The binder, an antibody Fv, covers a largely helical surface of an antitoxin VbhA domain-containing protein from Neomicrococcus. Leucines and alanines form a nonpolar patch there, bordered by polar and charged side chains and a short loop between helices.

Target sequence: MTGDKFHPNIGSPVVEHTTSLEQALAMAEANEKQAKRLLDDAKKKFAAGDIPQSRLDELQRLYDTAVEDHIRTNRES

Starting design: VH: QVQLQQPGAELVMPGASVKLSCKASGYNLIFEAMHWVKQRPGEGLEWIGEIFLVFGETNDNQKFKGKATLTVDKSSSTAYMQLSSLTSEDSAVYYCARRTILDLRSPTMDYWGQGTSVTVSS VL: DIQMTQSPSSLSASLGGKVTITCKASQDISNYLAWYQHKPGKGPRLLIHYASKLQPGIPSRFSGSGSGRDYSFSISNLEPVDIATYYCLQGWGGFTFGAGTKLELK

Folding the sequences together gives this model.
Amino acid sequence: MTGDKFHPNIGSPVVEHTTSLEQALAMAEANEKQAKRLLDDAKKKFAAGDIPQSRLDELQRLYDTAVEDHIRTNRES
Amino acid sequence: QVQLQQPGAELVMPGASVKLSCKASGYNLIFEAMHWVKQRPGEGLEWIGEIFLVFGETNDNQKFKGKATLTVDKSSSTAYMQLSSLTSEDSAVYYCARRTILDLRSPTMDYWGQGTSVTVSS
Amino acid sequence: DIQMTQSPSSLSASLGGKVTITCKASQDISNYLAWYQHKPGKGPRLLIHYASKLQPGIPSRFSGSGSGRDYSFSISNLEPVDIATYYCLQGWGGFTFGAGTKLELK
């Protein structure tokens, strides 16, 4: 259950710091998953001749950046 | 709903630089790009380049290499374009426009700012 | 670079009439073609994307067609609000606007 949602406000200063790191990691995971779904769809469309190489490259770069952002965020937690 | 806010006008000196802003309000999505478009008086629209709002990746028209530099401040959802070494040829209206790549088949700039009129004084 | 040749540069037509504007690309752009309306003092408005797909809220009297290098845009049942300059935009490789077509009413 907690994997799908970030916990709401809990009234402690220490919790606020921990909550911020948990929010950042959840966002990084969500961004990576969204980027992966779009990249997979783009690969199918490229193979069908429906999008140019430049669109596929664009999504590949954004996915790679989302993965690096996720790795970086995880190291900093 | 995406809304794009640009300052209405800038008056600048020849040889100077100016930094134009485009503030997006609404959703801040990883796959949104801000485009910049130039229109000189009496002329058509000319694409300058694009920058992705979250990660700052760019794709630029080579014609504007050395003239226009695109940056983004993702914390304020604001895109910037700096124009350098201004001449009278740079006097134009400059639009920002949003493109999302969530529709992979559409090269669509679907929301536009009202434009900033840049006048390079003589 | 992909060039776009838009024709005509200007045209004049009567209320209730029909006009057609064309854009020809220097290479195949696989329907990566949009049509914009631009009125003075406002940002451009997207009418049609992917050659023929109407944006939500755009009247069906606007239409687009074509494939490969050759694309057409038509407005039927012309209204006074249609006075504007119209542009095509290719998005297959980089982004390139056509030179524009100024529409005037008689």
């Amino acid at each position: 259950m907690t994997g799908d949602k970030f916990h709401p406000n809990i009234g402690s200063p220490v919790v606020e710091h921990t909550t911020s790191l948990e929010q950042a990691l959840a966002m990084a995971e969500a961004n990576e998953k969204q980027a992966k779904r779009l990249l997979d769809d783009a690969k199918k469309k490229f193979a069908a001749g429906d999008i140019p190489q430049s669109r596929l490259d664009e999504l590949q770069r954004l996915y790679d950046t989302a993965v690096e952002d996720h790795i970086r965020t995880n190291r900093e937690s | 709903q995406v809304q794009l806010q640009q300052p209405g006008a800038e008056l600048v000196m020849p040889g100077a630089s100016v930094k134009l802003s485009c503030k997006a309000s609404g959703y801040n999505l990883i796959f949104e790009a801000m485009h910049w478009v130039k229109q000189r008086p009496g002329e058509g629209l000319e694409w300058i380049g694009e920058i992705f709002l979250v990660f700052g990746e760019t794709n630029d028209n080579q014609k504007f290499k050395g003239k226009a530099t695109l940056t983004v401040d993702k914390s304020s959802s604001t895109a910037y374009m700096q124009l350098s070494s201004l001449t009278s040829e740079d006097s134009a209206v400059y639009y920002c426009a949003r493109r999302t790549i969530l529709d992979l088949r559409s090269p669509t700039m679907d929301y536009w700012g009202q434009g900033t009129s840049v006048t390079v004084s003589s | 670079d992909i060039q776009m040749t838009q024709s005509p540069s200007s045209l004049s037509a009567s209320l209730g009439g029909k006009v057609t504007i064309t854009c020809k690309a220097s290479q195949d752009i696989s329907n990566y073609l949009a049509w914009y309306q631009h009125k003075p003092g406002k940002g451009p408005r997207l009418l049609i994307h992917y050659a023929s797909k109407l944006q939500p809220g755009i009247p069906s009297r606007f239409s687009g067609s074509g494939s490969g290098r050759d694309y057409s845009f038509s407005i039927s049942n012309l209204e006074p609000v249609d006075i504007a300059t119209y542009y095509c935009l290719q998005g297959w490789g980089g982004f390139t606007f056509g030179a524009g077509t100024k529409l005037e009413l008689k």

Binder residues are marked HC (heavy chain) or LC (light chain) and numbered sequentially along each chain, not by an antibody scheme. Unmarked residues belong to the target. All structures are computed, and outcomes come from comparing those predictions, not from measurement.

At the start, HC Ile30, HC Phe31, HC Ile101 and HC Leu104 cover the patch around Leu38, Leu59 and Leu62. HC Glu57 pairs with Arg61 and HC Arg99 with Glu58, while LC Trp92 rests on the loop at Ile51 and Pro52.

## Variant 1: LC 95

Threonine in place of LC Phe95 is expected to leave affinity about the same. Neither side chain keeps a contact with the target from this CDR-L3 position, so removing the ring apparently costs little. The starting sequence remains the working design.

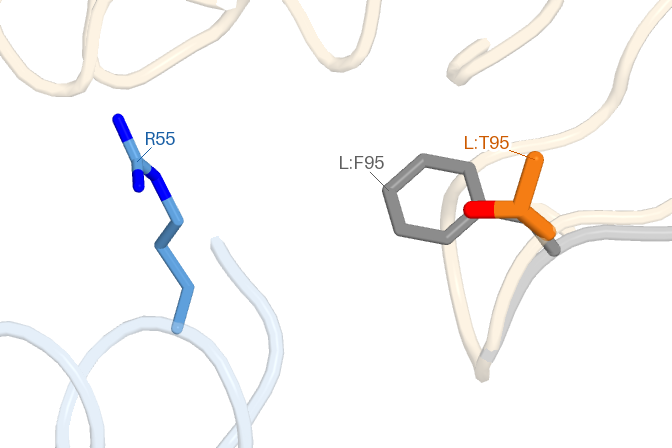
Threonine (orange) in place of LC Phe95 (gray), with target Arg55 (blue). Each close-up shows one of several predicted models, with close polar atoms joined by dashes; the text follows the consensus of the predictions, so the two can differ.

## Variant 2: LC 95

With serine in place of LC Phe95, predicted affinity again holds level. Like threonine, this small hydroxyl-bearing residue makes no lasting contact with the target, and the change is not kept.

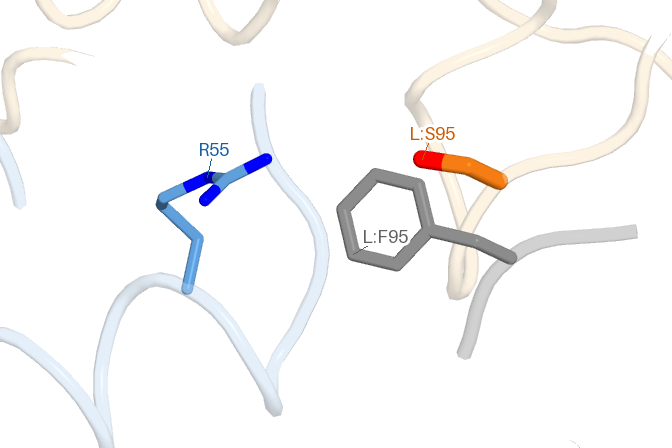
Serine in place of LC Phe95, with Arg55.

## Variant 3: HC 57 and LC 32

Lysine in place of HC Glu57 and phenylalanine in place of LC Tyr32 are together expected to have little effect on affinity. The charge reversal in CDR-H2 removes the salt bridge and packing with Arg61. LC Phe32 brushes Asp50, Ile51 and Pro52 as the tyrosine does, but no longer Arg55. The Arg61 pairing may be dispensable, unless the second change offsets its loss. Neither is kept.

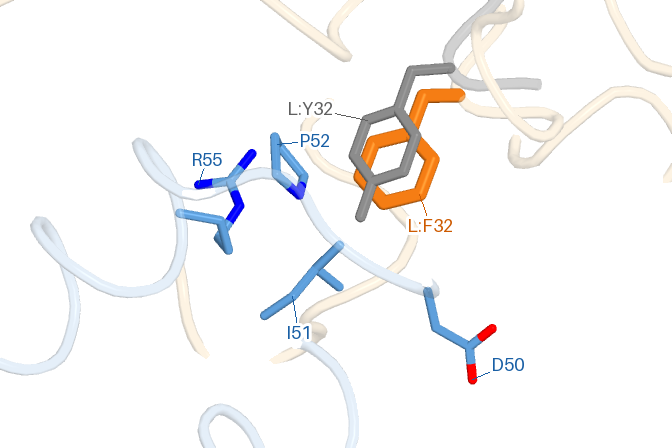
Phenylalanine in place of LC Tyr32, with Asp50, Ile51, Pro52 and Arg55.

## Variant 4: HC 55 and HC 107

Lysine in place of HC Phe55, with threonine in place of HC Pro107, is expected to enhance affinity. In CDR-H2, a ring lying against Thr65 gives way to a long, positive side chain that forms a salt bridge with Glu68. In CDR-H3, threonine settles against Arg55, which proline only grazes. Either new contact could account for the gain, and both changes enter the working design.

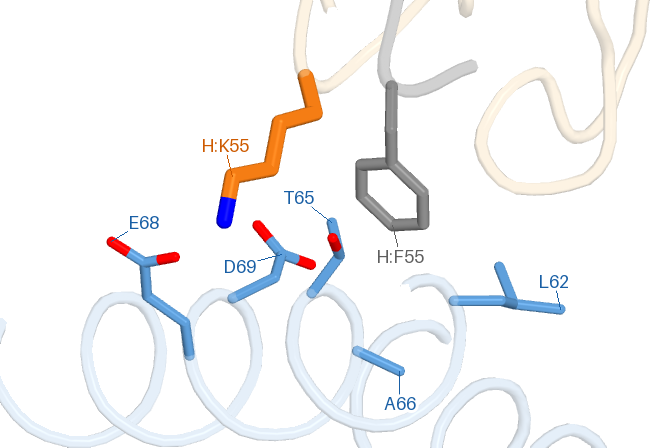
Lysine in place of HC Phe55, with Thr65, Glu68 and their neighbors.

## Variant 5: HC 27 and HC 31

Glutamate in place of HC Tyr27 and glutamine in place of HC Phe31 leave expected affinity roughly unchanged. The first loses a faint contact with Met27; the second trades Asn31, Gln34, Ala35 and Leu62 for Phe6. The binder shifts, losing further CDR-H1 contacts with Asn31 and Ala66 while gaining packing elsewhere on Thr65 and Pro52. This altered pose may compensate, so the tie says little about glutamine's fit in the original site. Neither change is retained.

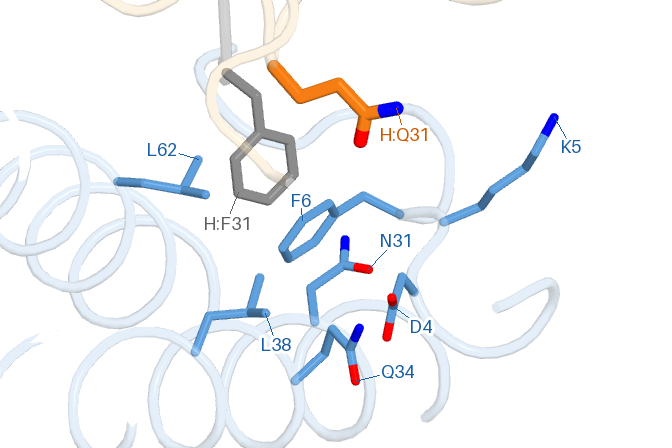
Glutamine in place of HC Phe31, with target residues including Phe6, Asn31, Gln34 and Leu62.

## Variant 6: LC 95

Tyrosine in place of LC Phe95 is expected to enhance affinity. Where phenylalanine has no stable contact, tyrosine just reaches Arg55, although HC Leu102 loses its packing against Gln34. Since threonine and serine bring no gain in the starting design, the benefit plausibly depends on a ring holding the hydroxyl out toward the arginine. The change is carried forward.

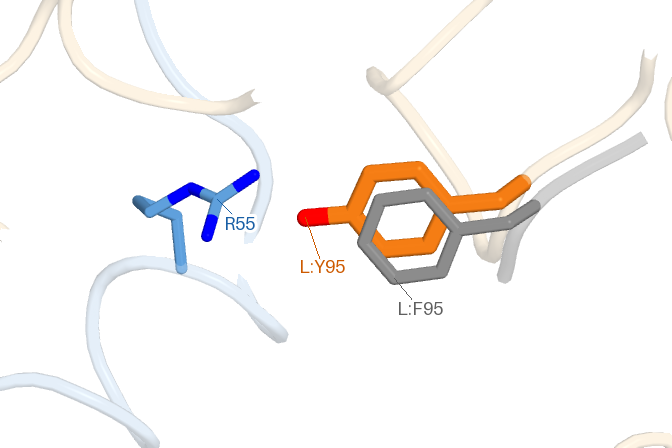
Tyrosine in place of LC Phe95, with Arg55.

## Variant 7: HC 31 and HC 104

Valine in place of HC Phe31, combined with arginine in place of HC Leu104, is expected to reduce affinity sharply. Valine only skims Asn31 and Leu62 in the site the ring fills. Arginine gives up leucine's packing against Asp41, Ala42, Lys45 and Leu59 for glancing contacts with Leu38 and Arg55. Weakening two nonpolar contacts probably outweighs the new ones made by HC Ile101 and HC Leu102. Both changes are dropped.

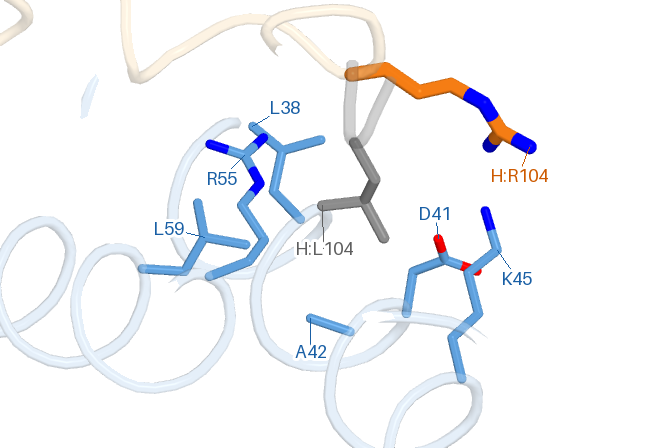
Arginine in place of HC Leu104, with Leu38, Asp41, Ala42, Lys45, Arg55 and Leu59.

## Variant 8: HC 27 and LC 91

Arginines in place of HC Tyr27 and LC Gly91 are expected to make little difference to affinity. Neither residue at HC 27 engages the target in this comparison. At LC 91, a backbone hydrogen bond to Arg55 gives way to a positive charge close to that same arginine, and HC Thr107 loses its packing there. LC Tyr32 gains packing on Ile51, but the contacts do not fully explain the tie. The working design stands.

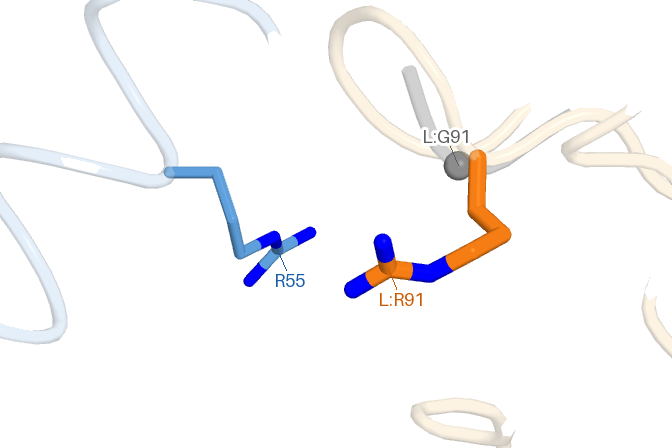
Arginine in place of LC Gly91, with Arg55.

## Variant 9: HC 31

Proline in place of HC Phe31 is expected to reduce affinity greatly. The phenylalanine lies against Asn31, Gln34, Ala35 and Leu62, whereas the proline variant cannot be placed reliably on the target. Proline both removes the aromatic surface and constrains the CDR-H1 backbone, and either could be responsible. The phenylalanine stays.

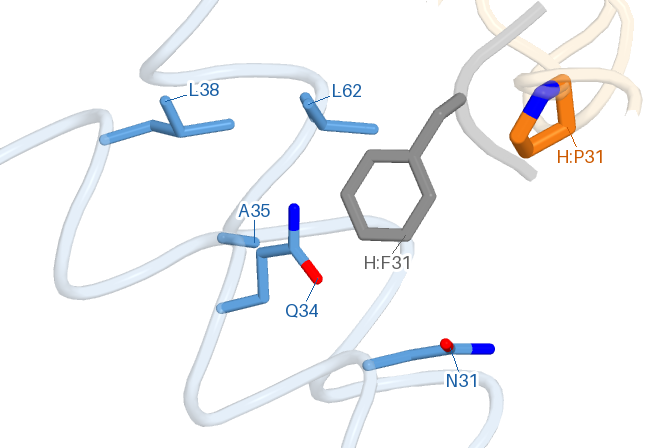
Proline in place of HC Phe31, laid onto the working design's pose, with Asn31, Gln34, Ala35, Leu38 and Leu62.

## Variant 10: HC 30

With valine in place of HC Ile30, reduced affinity is expected. Isoleucine spans Asn31, Thr65 and Ala66, while valine, one carbon smaller, keeps only Asn31. Farther away, Arg55 loses its packing with HC Thr107 and its hydrogen bond with LC Gly91. The extra reach seems to help bridge the two helices, and isoleucine is retained.

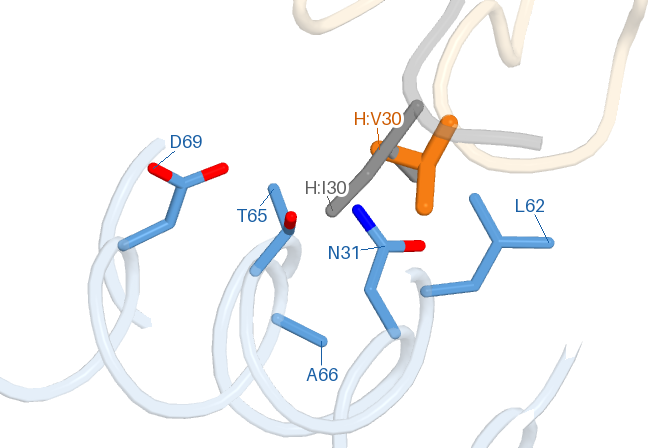
Valine in place of HC Ile30, with Asn31, Thr65, Ala66 and their neighbors.

## Variant 11: HC 31 and HC 104

Isoleucine in place of HC Phe31 and aspartate in place of HC Leu104 are expected to reduce affinity. The binder moves, taking HC Ile31 to Phe6 and HC Ile30 to Ile10 and breaking the hydrogen bond from HC Asn28 to Asn31. Aspartate keeps none of leucine's contacts, perhaps because a short acid suits neither Leu59 nor nearby Asp41. The two effects cannot be separated, and neither change is kept.

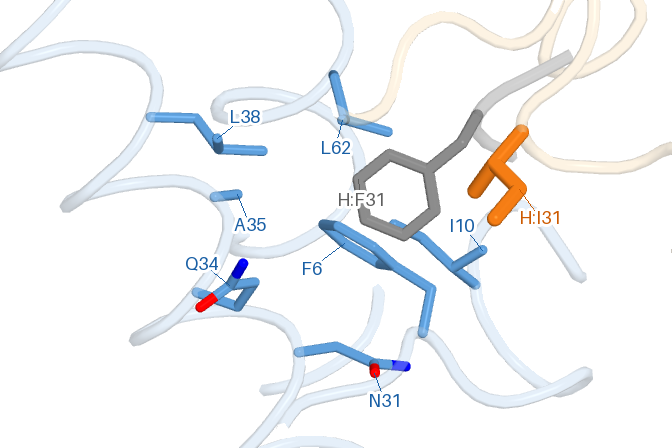
Isoleucine in place of HC Phe31, with target residues including Phe6, Ile10, Asn31 and Leu62.

## Variant 12: HC 31 and HC 99

Pairing leucine in place of HC Phe31 with asparagine in place of HC Arg99 is expected to reduce affinity severely. No trustworthy pose emerges, so new contacts cannot be assigned. The variant lacks both the ring that covers Ala35 and Leu62 and the charge that pairs with Glu58, and either loss may contribute. It is set aside.

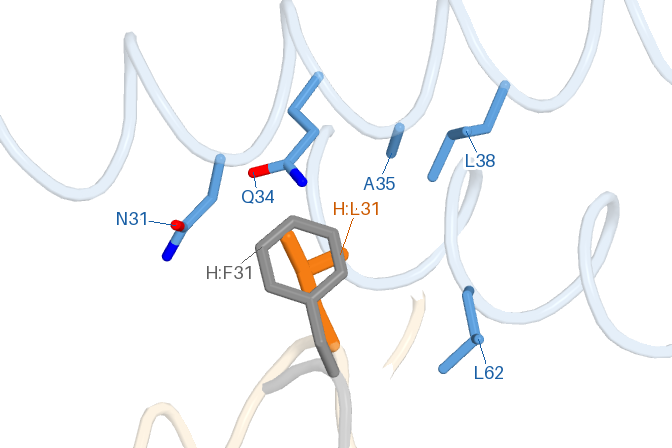
Leucine in place of HC Phe31, with Asn31, Gln34, Ala35, Leu38 and Leu62.

## Variant 13: HC 99 and HC 101

For aspartate in place of HC Arg99 with glutamine in place of HC Ile101, a large reduction in affinity is expected. The binder's placement is again too uncertain to read contacts from. In the original pose, aspartate would presumably repel Glu58, the arginine's partner, and glutamine would put a polar group where isoleucine meets Glu58 and Leu59. Both CDR-H3 changes are discarded.

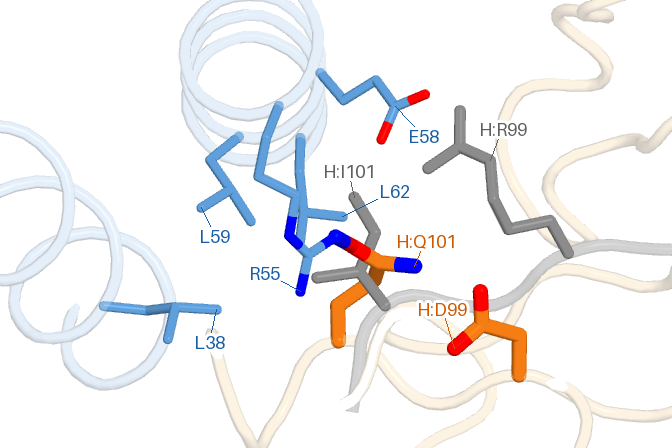
Aspartate in place of HC Arg99 and glutamine in place of HC Ile101, with Leu38, Arg55, Glu58, Leu59 and Leu62.

## Variant 14: HC 31 and HC 50

Leucine in place of HC Phe31, this time with aspartate in place of HC Glu50, is expected to reduce affinity substantially. Leucine holds Leu62 but not Asn31, Gln34 or Ala35. The shorter acid withdraws from the like-charged Glu58, which would ordinarily help, and HC Val54 gains packing on Thr65. The missing ring is thus the likelier cause, though it is not tested alone here. Neither change is adopted.

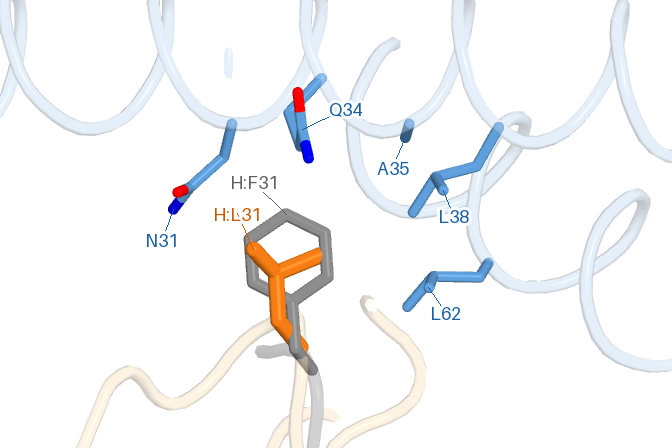
Leucine in place of HC Phe31, with Asn31, Gln34, Ala35, Leu38 and Leu62.

## Variant 15: HC 99 and HC 102

Tyrosine in place of HC Arg99 and isoleucine in place of HC Leu102 are expected to reduce affinity. Tyrosine removes a positive charge near Arg55, which it merely grazes, but forfeits the salt bridge to Glu58. Isoleucine, like leucine, lightly touches Gln34 and Leu38, and also brushes Arg37. The lost salt bridge is the more plausible cause, and the working design is unchanged.

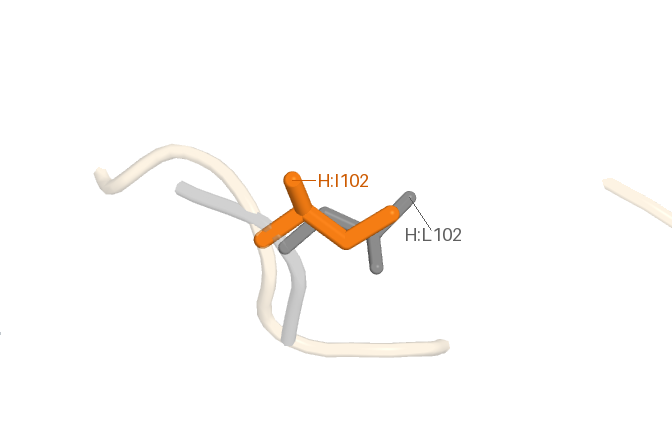
Isoleucine in place of HC Leu102, with no target residue near enough to draw.

## Variant 16: LC 32 and LC 91

Phenylalanine in place of LC Tyr32, together with serine in place of LC Gly91, is expected to enhance affinity. Serine preserves the backbone hydrogen bond to Arg55, and phenylalanine adds Pro52 to its light contacts with Asp50, Ile51 and Arg55. Meanwhile, HC Ile101 and HC Leu104 lose their packing on Leu59. These differences do not clearly explain the gain, and neither change is tested alone. Both join the working design.

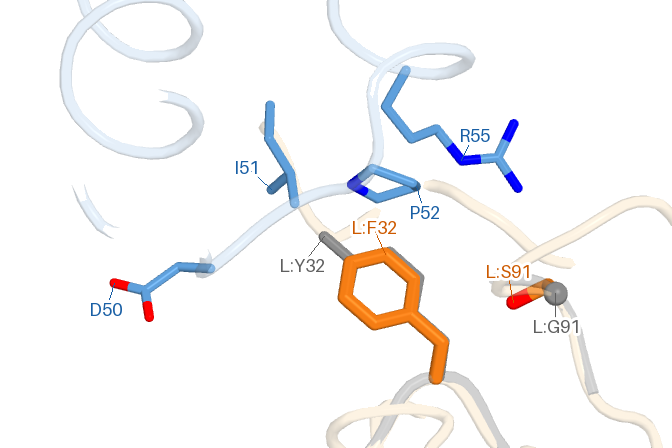
Phenylalanine in place of LC Tyr32 and serine in place of LC Gly91, with Asp50, Ile51, Pro52 and Arg55.

## Variant 17: HC 54 and LC 51

Alanine in place of HC Val54 and threonine in place of LC Ala51 are expected to keep affinity about level. Both residues at HC 54 only brush Thr65, and LC 51 in CDR-L2 stays off the interface. HC Ile30 gains packing on Leu62 and Asp69 while HC Ile101 loses it on Glu58, possibly an even trade. Neither change is kept.

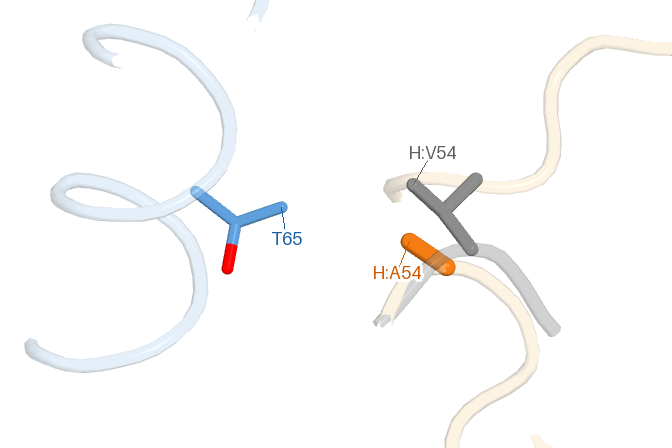
Alanine in place of HC Val54, with Thr65.

## The final design and what the target favors

Variant 16 is the best design overall. It carries lysine in place of HC Phe55, threonine in place of HC Pro107, phenylalanine in place of LC Tyr32, serine in place of LC Gly91 and tyrosine in place of LC Phe95. Together these are expected to enhance affinity greatly over the start, and the interface is predicted with confidence.

Final design: VH: QVQLQQPGAELVMPGASVKLSCKASGYNLIFEAMHWVKQRPGEGLEWIGEIFLVKGETNDNQKFKGKATLTVDKSSSTAYMQLSSLTSEDSAVYYCARRTILDLRSTTMDYWGQGTSVTVSS VL: DIQMTQSPSSLSASLGGKVTITCKASQDISNFLAWYQHKPGKGPRLLIHYASKLQPGIPSRFSGSGSGRDYSFSISNLEPVDIATYYCLQSWGGYTFGAGTKLELK

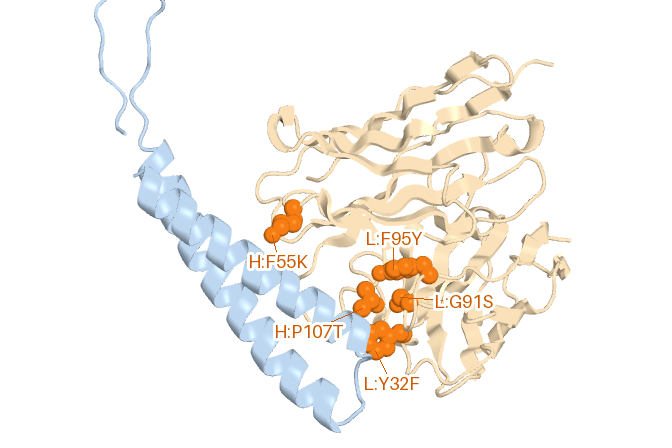
The final complex, with the target pale blue, the binder pale orange and side chains that differ from the start as orange spheres.

On the helices, the predictions favor large nonpolar side chains: isoleucine at HC 30 spanning Asn31, Thr65 and Ala66, and phenylalanine at HC 31 against Asn31, Gln34, Ala35 and Leu62. HC Ile101 on Glu58 and Leu62 and HC Leu104 on Asp41, Ala42 and Lys45 extend this cover, though both are tested only in paired changes.

Around that patch, they favor positive residues facing the target's acids, with HC Arg99 at Glu58 and HC Lys55 at Glu68. Arg55 is best met by neutral polar partners: in the final model HC Thr107 lies against it, while LC Tyr95 and the backbone of LC Ser91 form hydrogen bonds to it. The aromatic LC Trp92, never varied, covers the loop from Asp50 to Pro52.

The predictions disfavor shortening HC Ile30 or putting proline at HC 31. They also disfavor the combinations that put an aliphatic residue at HC 31, a charge at HC 104 or a polar residue at HC 101, or that remove the arginine at HC 99.